The target was protein GrpE from Actinomycetes.

Target sequence: MTQSEEQPHVVVNDRRRIDPETGEVRPPAAEDAPAPASDTAEAEEGGRHAAPEAEVVDAEIDPGPGEPGGDQAAELKAQLDERTADLQRLTAEYANYRKRVERDRELVVNTAKANVAGELLGVLDDIERAGAHGDLTGAFKAVADKLVGALSGTGLEPFGHEGEAFDPSVHEAVQHGTSPDVTGPTVTAVLRRGYRFGERVLRPALVAVTDYEPAAEAASEQQQQD

Starting minibinder sequence: MSIREILERLLARFPRMQEKFEEFMEKAPPEQRPFLEDVAIDMFDTIFEPIIEFMEEFEEEERRERRRRRRRRHRRHRR

A model of the two together, with the target as the first chain:
């Protein structure tokens, strides 16, 4: 009796996504016991399972009248189920490993970019200050736009703009105020722009924060001072 | 501050950027170092190329201006 090539390649192809109720394999690569899946290797000899080799081989007597057959089928099914579960577990472990490796690569890339670009942040501040004073014109503006665009193309992202919700993990508040016009702590002025590559923060934004205070409470304070 | 001063300050930062990246690479696992070098080279090329090209255009314009000033002085002396 030829031994099945139980080496994992068949089981890997088929069982992983089989619907147990139908027993049908989802291609992309199917196959099994009653009818052979056709490999291009036909194969074999073409539909070869069982075809021509039945010789002496069938001399093996089925012992155990009646009962071993039923118990053997249940044991084979249990073994198949266990192998299928093992393969599903290994597949999930591989997917988790690859996801972790990809995340670690992104972190390394962004940290390397931060070590290169971090020395430029003062120059970016000078450019922004020049723009605010009306000095960003002509050829100077063209150079500044090319530099900012090149850095943006590498993934450098400015943050800490007016109107952002205050987030103490990336904003550093250096001034505080109150207003009825905000719904919660809000960035209302930007003293120094924050920068990041993805999740890698190069420096926090320095901001003024405005908290909510109802106008009726502010008016009550004025009346107490009167 | 003039455009030239800002660009010169930008270029002066490049040795410092390289030094910081080399310090980071010394701490990185050796199997990552060739990959990190490629990242740094790509970033330097991306940032540096447009600025070098623009600096070269400024230098050419200054040479043209010096030639124009010399030609104006020669014409005045001939009068």
């Amino acid at each position: 009796m030829t031994q099945s090539e139980e080496q994992p390649h068949v089981v890997v192809n088929d069982r992983r996504r089989i619907d147990p109720e139908t027993g049908e394999v989802r291609p992309p690569a199917a196959e099994d016991a009653p009818a052979p899946a056709s490999d291009t290797a036909e194969a074999e000899e073409g539909g070869r399972h069982a075809a021509p080799e039945a010789e002496v081989v069938d001399a093996e007597i089925d012992p155990g009248p009646g009962e071993p057959g039923g118990d053997q089928a249940a044991e084979l099914k249990a073994q198949l189920d266990e192998r299928t579960a093992d393969l599903q577990r290994l597949t999930a472990e591989y997917a988790n490993y690859r996801k972790r490796v990809e995340r670690d690569r992104e972190l390394v890339v962004n940290t390397a970019k931060a070590n290169v670009a971090g020395e430029l942040l003062g120059v970016l501040d000078d450019i922004e200050r020049a723009g605010a004073h009306g000095d960003l014109t002509g050829a100077f503006k063209a150079v500044a736009d090319k530099l900012v665009g090149a850095l943006s193309g590498t993934g450098l992202e400015p943050f800490g703009h007016e109107g952002e919700a205050f987030d103490p993990s990336v904003h550093e508040a250096v001034q505080h105020g109150t207003s009825p016009d905000v719904t919660g702590p809000t960035v209302t002025a930007v003293l120094r722009r924050g920068y990041r590559f993805g999740e890698r923060v190069l420096r926090p934004a320095l901001v003024a924060v405005t908290d909510y205070e109802p106008a009726a409470e502010a008016a009550s304070e004025q009346q107490q001072q009167d | 501050m003039s455009i030239r001063e800002i660009l010169e300050r930008l270029l002066a930062r490049f040795p410092r950027m390289q030094e910081k990246f080399e310090e980071f690479m010394e701490k990185a696992p050796p199997e990552q170092r060739p990959f990190l070098e490629d990242v740094a080279i790509d970033m330097f090329d991306t940032i540096f190329e447009p600025i070098i090209e623009f600096m070269e255009e400024f230098e050419e314009e200054e040479r043209r201006e010096r030639r124009r000033r010399r030609r104006r002085r020669h014409r005045r002396h001939r009068r």

Every structure and outcome here was computed, and none was measured in an assay.

The first mutant changed the binder's Arg16 to Ala. Predicted binding was weaker than for the reference, meaning the best design so far, here the starting one. Arg16, in helix 1, had formed a salt bridge with the target's Glu119. Alanine still touched that residue but had no charge to offer, which probably explained the loss.

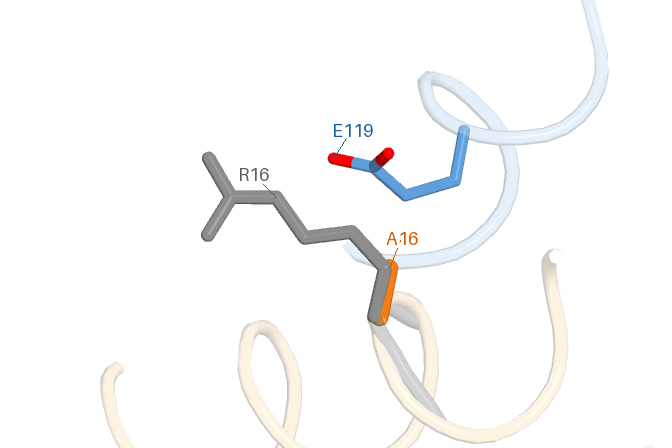
Arg16 to Ala beside Glu119, with the old side chain gray, the new one orange and target residues blue. In every panel, a dashed line is a polar contact in that particular model; the description keeps to bonds found in a majority of the models.

The mutant combining Val39 to Tyr and Ile51 to Met, both in helix 2, was expected to bind more weakly than the reference. Tyrosine reached beyond the target's Val109 to Ala112 and Lys113, but methionine gave up isoleucine's contact with Leu147. The binder's Phe21 and Phe44 also left the target's Val116, so the added bulk may have disturbed nearby packing.

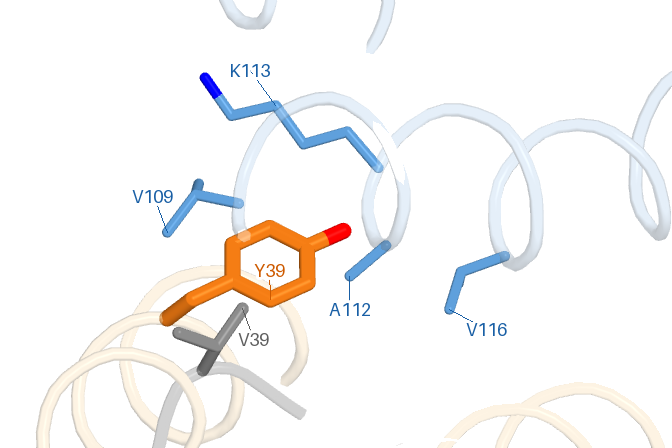
Val39 to Tyr among the target's Val109, Ala112, Lys113 and Val116.

Modelling suggested that Leu7 to Gly with Lys20 to Leu hindered recognition of the target. Position 7 made no steady contact either way, and position 20 stayed against the target's Glu119. However, the binder shifted, and helix 2 lost contacts with the target's Val116, Leu120 and Lys146. Glycine may have loosened helix 1, while leucine could not complement glutamate's charge.

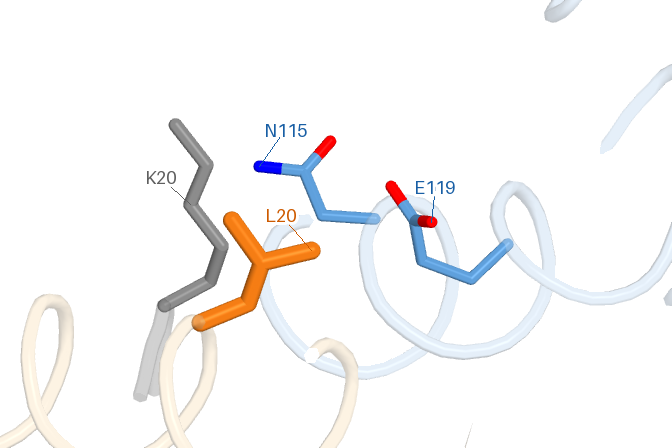
Lys20 to Leu near the target's Asn115 and Glu119, with the old binder laid onto the new pose.

The mutant carrying Phe35 to Asp and Pro50 to Ile was predicted to bind more avidly, and it became the reference. Position 35 traded packing on the target's Val109 for a salt bridge with Arg105. Position 50 kept touching the target's Lys146 and added the hydrophobic Leu147. Removing proline may also have steadied helix 2, though neither edit was tested alone.

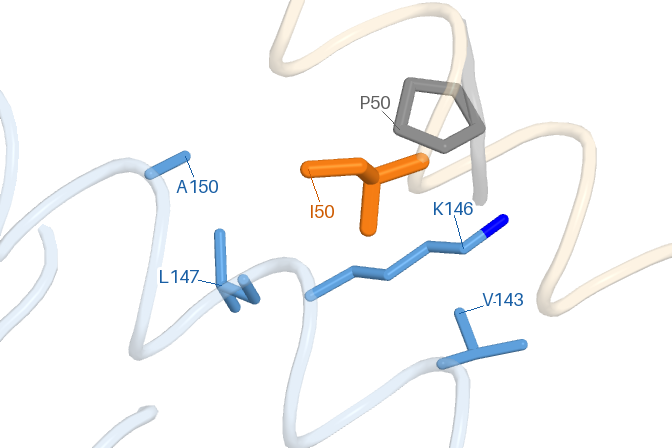
Pro50 to Ile beside the target's Val143, Lys146, Leu147 and Ala150.

Under Met43 to Ile and Ile47 to Tyr, computed affinity fell sharply. Met43 had lain against the target's Lys113, Val116 and Thr154, while Ile47 had grazed Leu120. The mutant could not be placed reliably on the target. Perhaps a branched side chain at 43 or a large ring at 47 fitted this central patch poorly.

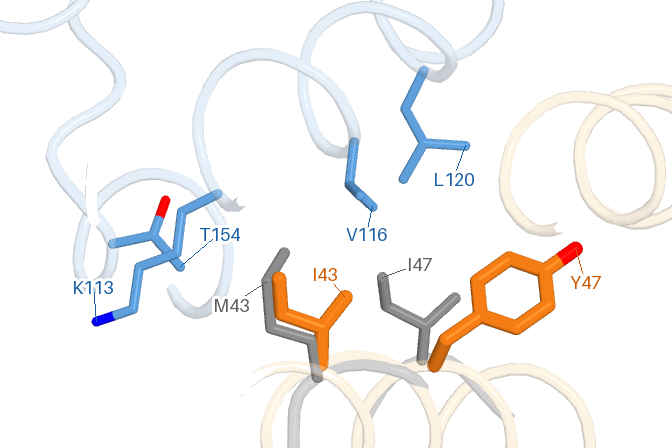
Met43 to Ile and Ile47 to Tyr, laid onto the earlier pose near the target's Lys113, Val116, Leu120 and Thr154.

For Leu10 to Lys with Glu61 to Val, the prediction was severely impaired binding. Leu10 had rested on the target's Val123 and Glu61 on Phe140, but again no trustworthy arrangement emerged. Placing a charge against hydrophobic Val123 was a plausible cause, although the edit at 61 could have contributed.

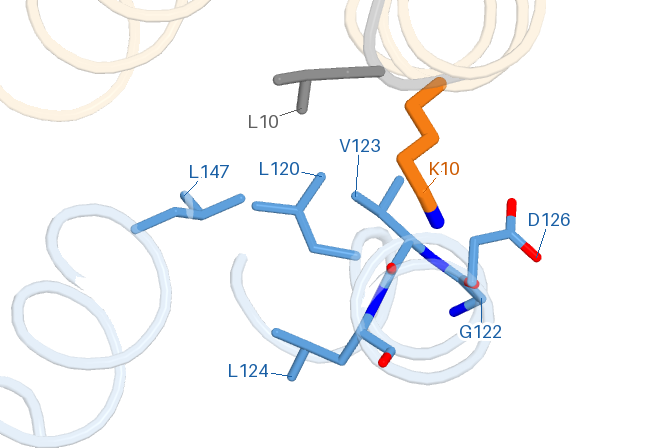
Leu10 to Lys, laid onto the earlier pose near the target's Leu120, Val123 and Leu147.

Predicted binding after Ile3 to Trp and Phe54 to Val was far weaker. Tryptophan kept the target's Phe140 and added Leu136 and Ala144. Valine held only Val143, whereas Phe54 had also covered Phe140 and Ala144. The binder's Leu10, Glu53 and Glu57 lost contacts too, suggesting that a large ring on one helix could not replace one removed from the other.

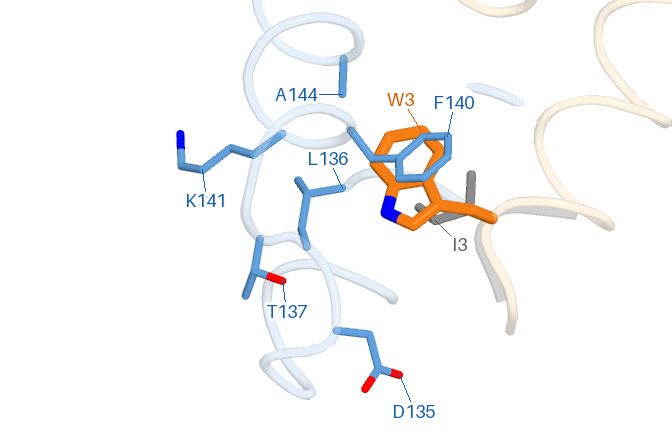
Ile3 to Trp near the target's Leu136, Phe140 and Ala144.

The mutant with Met1 to Val and Leu10 to Val was expected to bind much more weakly. At the binder's N-terminus, valine kept the target's Asp126 and added Arg129, while position 10 still met Val123. These contacts did not explain the drop, though valine's shorter reach and lower helix propensity may have mattered at 10.

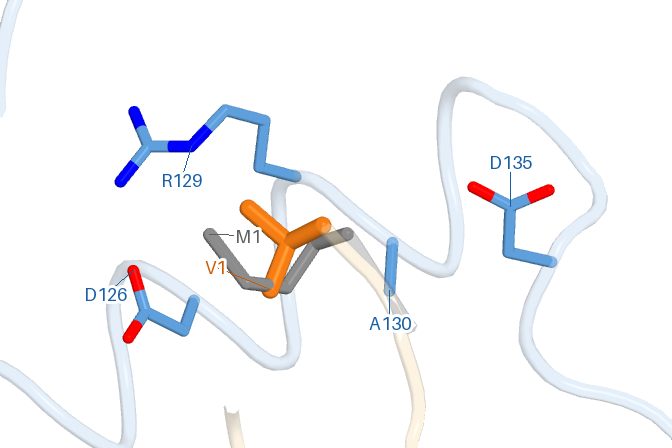
Met1 to Val near the target's Asp126, Arg129 and Ala130.

Modelling suggested that Leu10 to Met with Arg13 to Val enhanced recognition, and both edits were carried forward. Methionine maintained the contact with the target's Val123. Position 13 exchanged a salt bridge with the target's Glu119 for packing against Glu119 and Leu120. Nonpolar side chains apparently suited this stretch of helix 1, though the credit could not be divided.

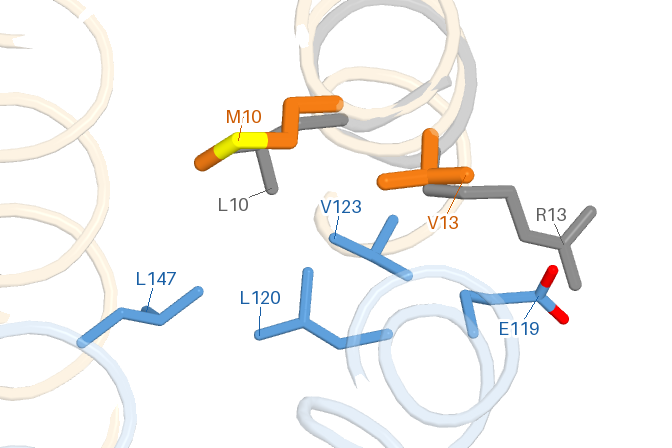
Leu10 to Met and Arg13 to Val facing the target's Glu119, Leu120, Val123 and Leu147.

The mutant pairing Ile3 to Leu with Glu57 to Lys was predicted to bind less avidly than the reference. Position 3 still touched the target's Phe140, and position 57 still touched Ala139 and Phe140. With those partners unchanged, the contacts left the decline unexplained.

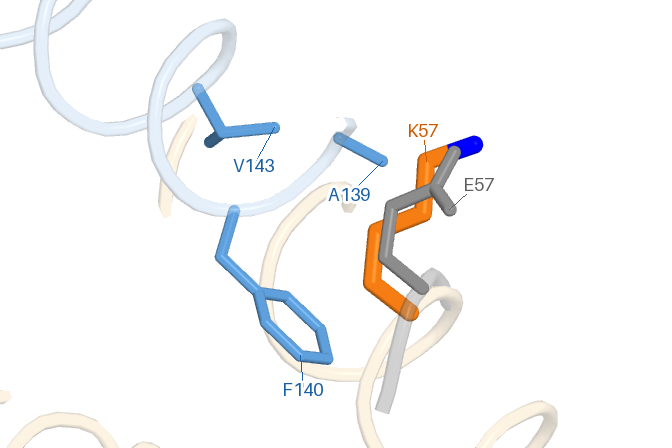
Glu57 to Lys beside the target's Ala139, Phe140 and Val143.

Under Ile6 to Val, modelled affinity moved downward. Isoleucine, early in helix 1, had packed against the target's Asp126 and Ile127, whereas valine touched Phe140 instead. The binder's Met43 also lost the target's Thr154. Although the edit removed just one carbon, that length seemed necessary to reach the original partners.

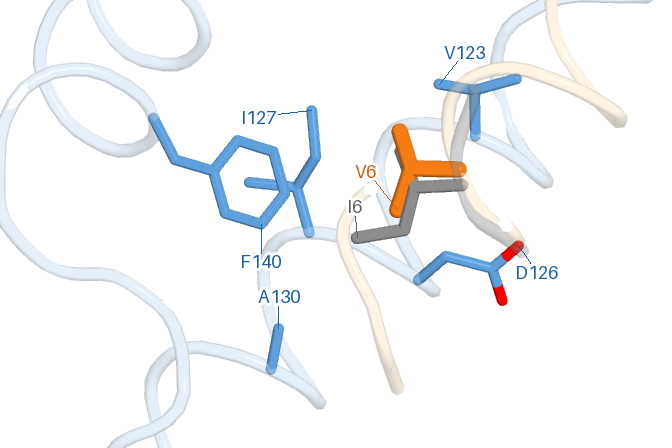
Ile6 to Val among the target's Asp126, Ile127 and Phe140.

For Val13 to Leu with Phe24 to Tyr, the computed result was greatly impaired binding. Leucine kept the target's Glu119 but lost Leu120, while tyrosine retained phenylalanine's partners, Thr111, Ala112 and Asn115. The binder's Arg9 and Arg16 lost packing on the target's Asp126 and Glu119, respectively. Either enlargement might have unseated helix 1.

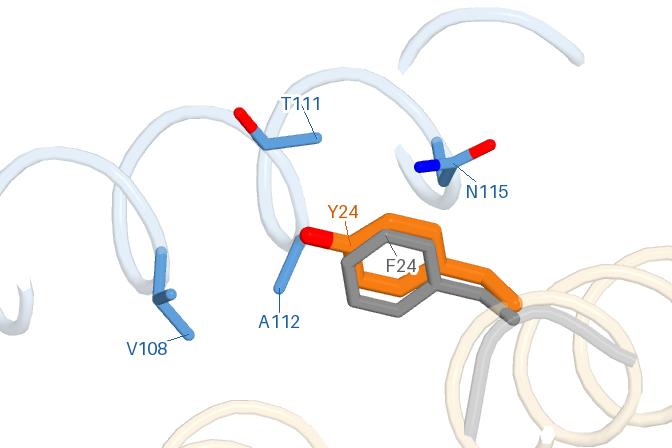
Phe24 to Tyr near the target's Thr111, Ala112 and Asn115, with the old binder laid onto the new pose.

Predicted binding after Phe54 to Trp was weaker. Tryptophan kept the target's Phe140, Val143 and Ala144 and even reached Ile127, while the binder's distant Leu36 lost the target's Val109. The larger ring may have nudged helix 2 out of place, so a broader local contact did not ensure a better fit.

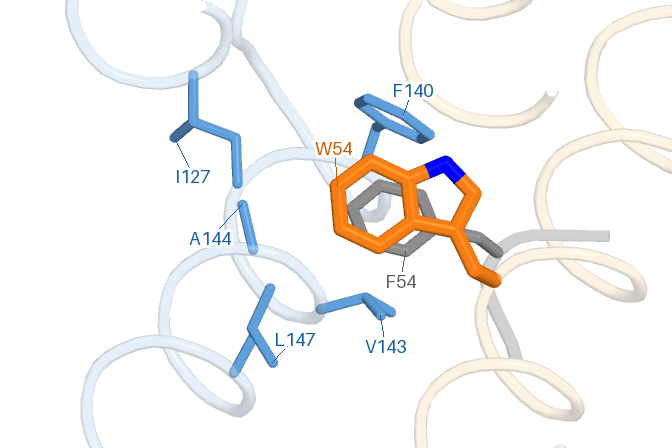
Phe54 to Trp among the target's Ile127, Phe140, Val143 and Ala144.

The Gln32 to Phe mutant was expected to bind more strongly, and it became the reference. Glutamine, near the start of helix 2, had touched only the target's Val108. Phenylalanine spread across Val101, Asp104, Arg105 and Val108, probably covering both valines and the carbon portions of the charged side chains. The binder's Lys20 also gained a salt bridge with the target's Glu119.

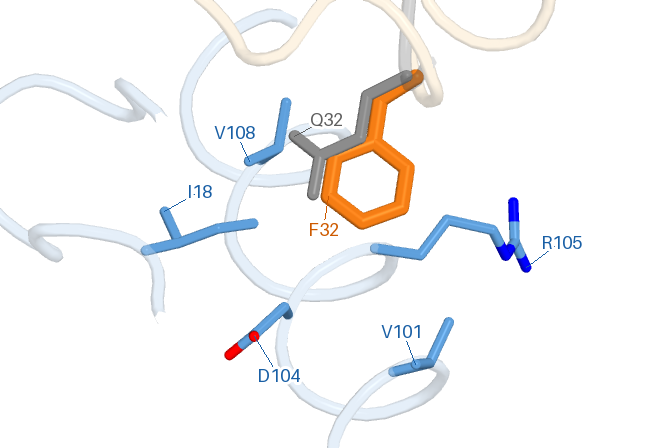
Gln32 to Phe against the target's Val101, Asp104, Arg105 and Val108, with the old binder laid onto the new pose.

Modelling suggested that Phe32 to Val with Phe44 to Asn left recognition about the same, so the reference stayed. Valine retained the target's Arg105 and Val108, while asparagine let go of Val116. Elsewhere, the binder's Val13 and Leu36 regained the target's Leu120 and Val109, respectively, perhaps compensating. Neither ring appeared indispensable.

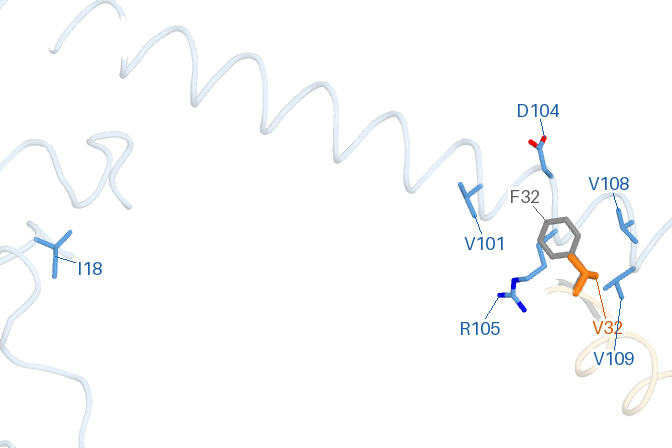
Phe32 to Val near the target's Val101, Arg105 and Val108.

The Arg9 to Glu mutant was predicted to bind about as well as the reference, and it was not adopted. Arginine had packed on the target's Gly122, Val123 and Asp126 and formed a salt bridge with Asp126. Glutamate kept only Val123 and put a negative charge near the aspartate. The contacts did not explain this tolerance, but the bridge seemed to contribute little.

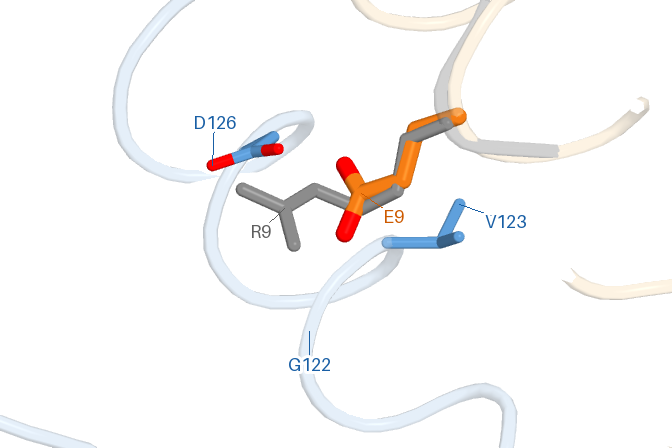
Arg9 to Glu beside the target's Gly122, Val123 and Asp126.

The best design overall carried Leu10 to Met, Arg13 to Val, Gln32 to Phe, Phe35 to Asp and Pro50 to Ile. Its interface was confidently modelled, and its predicted binding was far stronger than at the start.

Final sequence: MSIREILERMLAVFPRMQEKFEEFMEKAPPEFRPDLEDVAIDMFDTIFEIIIEFMEEFEEEERRERRRRRRRRHRRHRR

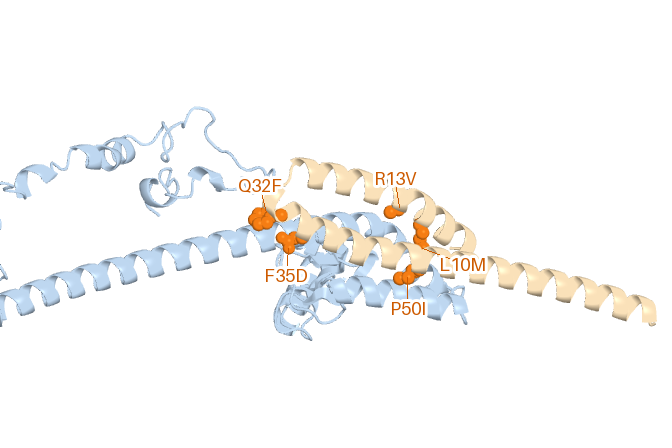
The final complex, with the target pale blue, the binder pale orange and the changed side chains as orange spheres.

Against GrpE, the predictions favored closely fitted hydrophobic side chains along both binder helices. In helix 1, these were Ile6 against the target's Ile127, Met10 against Val123 and a small Val13 near Glu119 and Leu120. In helix 2, they were Phe32 over the target's Val101 and Val108, with valine tolerated in a paired edit, Met43 on Val116, Ile50 on Lys146 and Leu147, and Phe54 on Phe140, Val143 and Ala144.

Charge was favored selectively. The binder's Arg16 appeared to matter opposite the target's Glu119, and Asp35 opposite Arg105 belonged to an improving pair, whereas the bridge from Arg9 seemed dispensable.

The predictions argued against shortening binder position 6, trimming 16 to alanine or enlarging 54 to tryptophan. More tentatively, because these edits came in pairs, they discouraged lysine or valine at 10, valine at 54, isoleucine at 43, glycine at 7, and extra bulk at 3, 24, 39 or 47.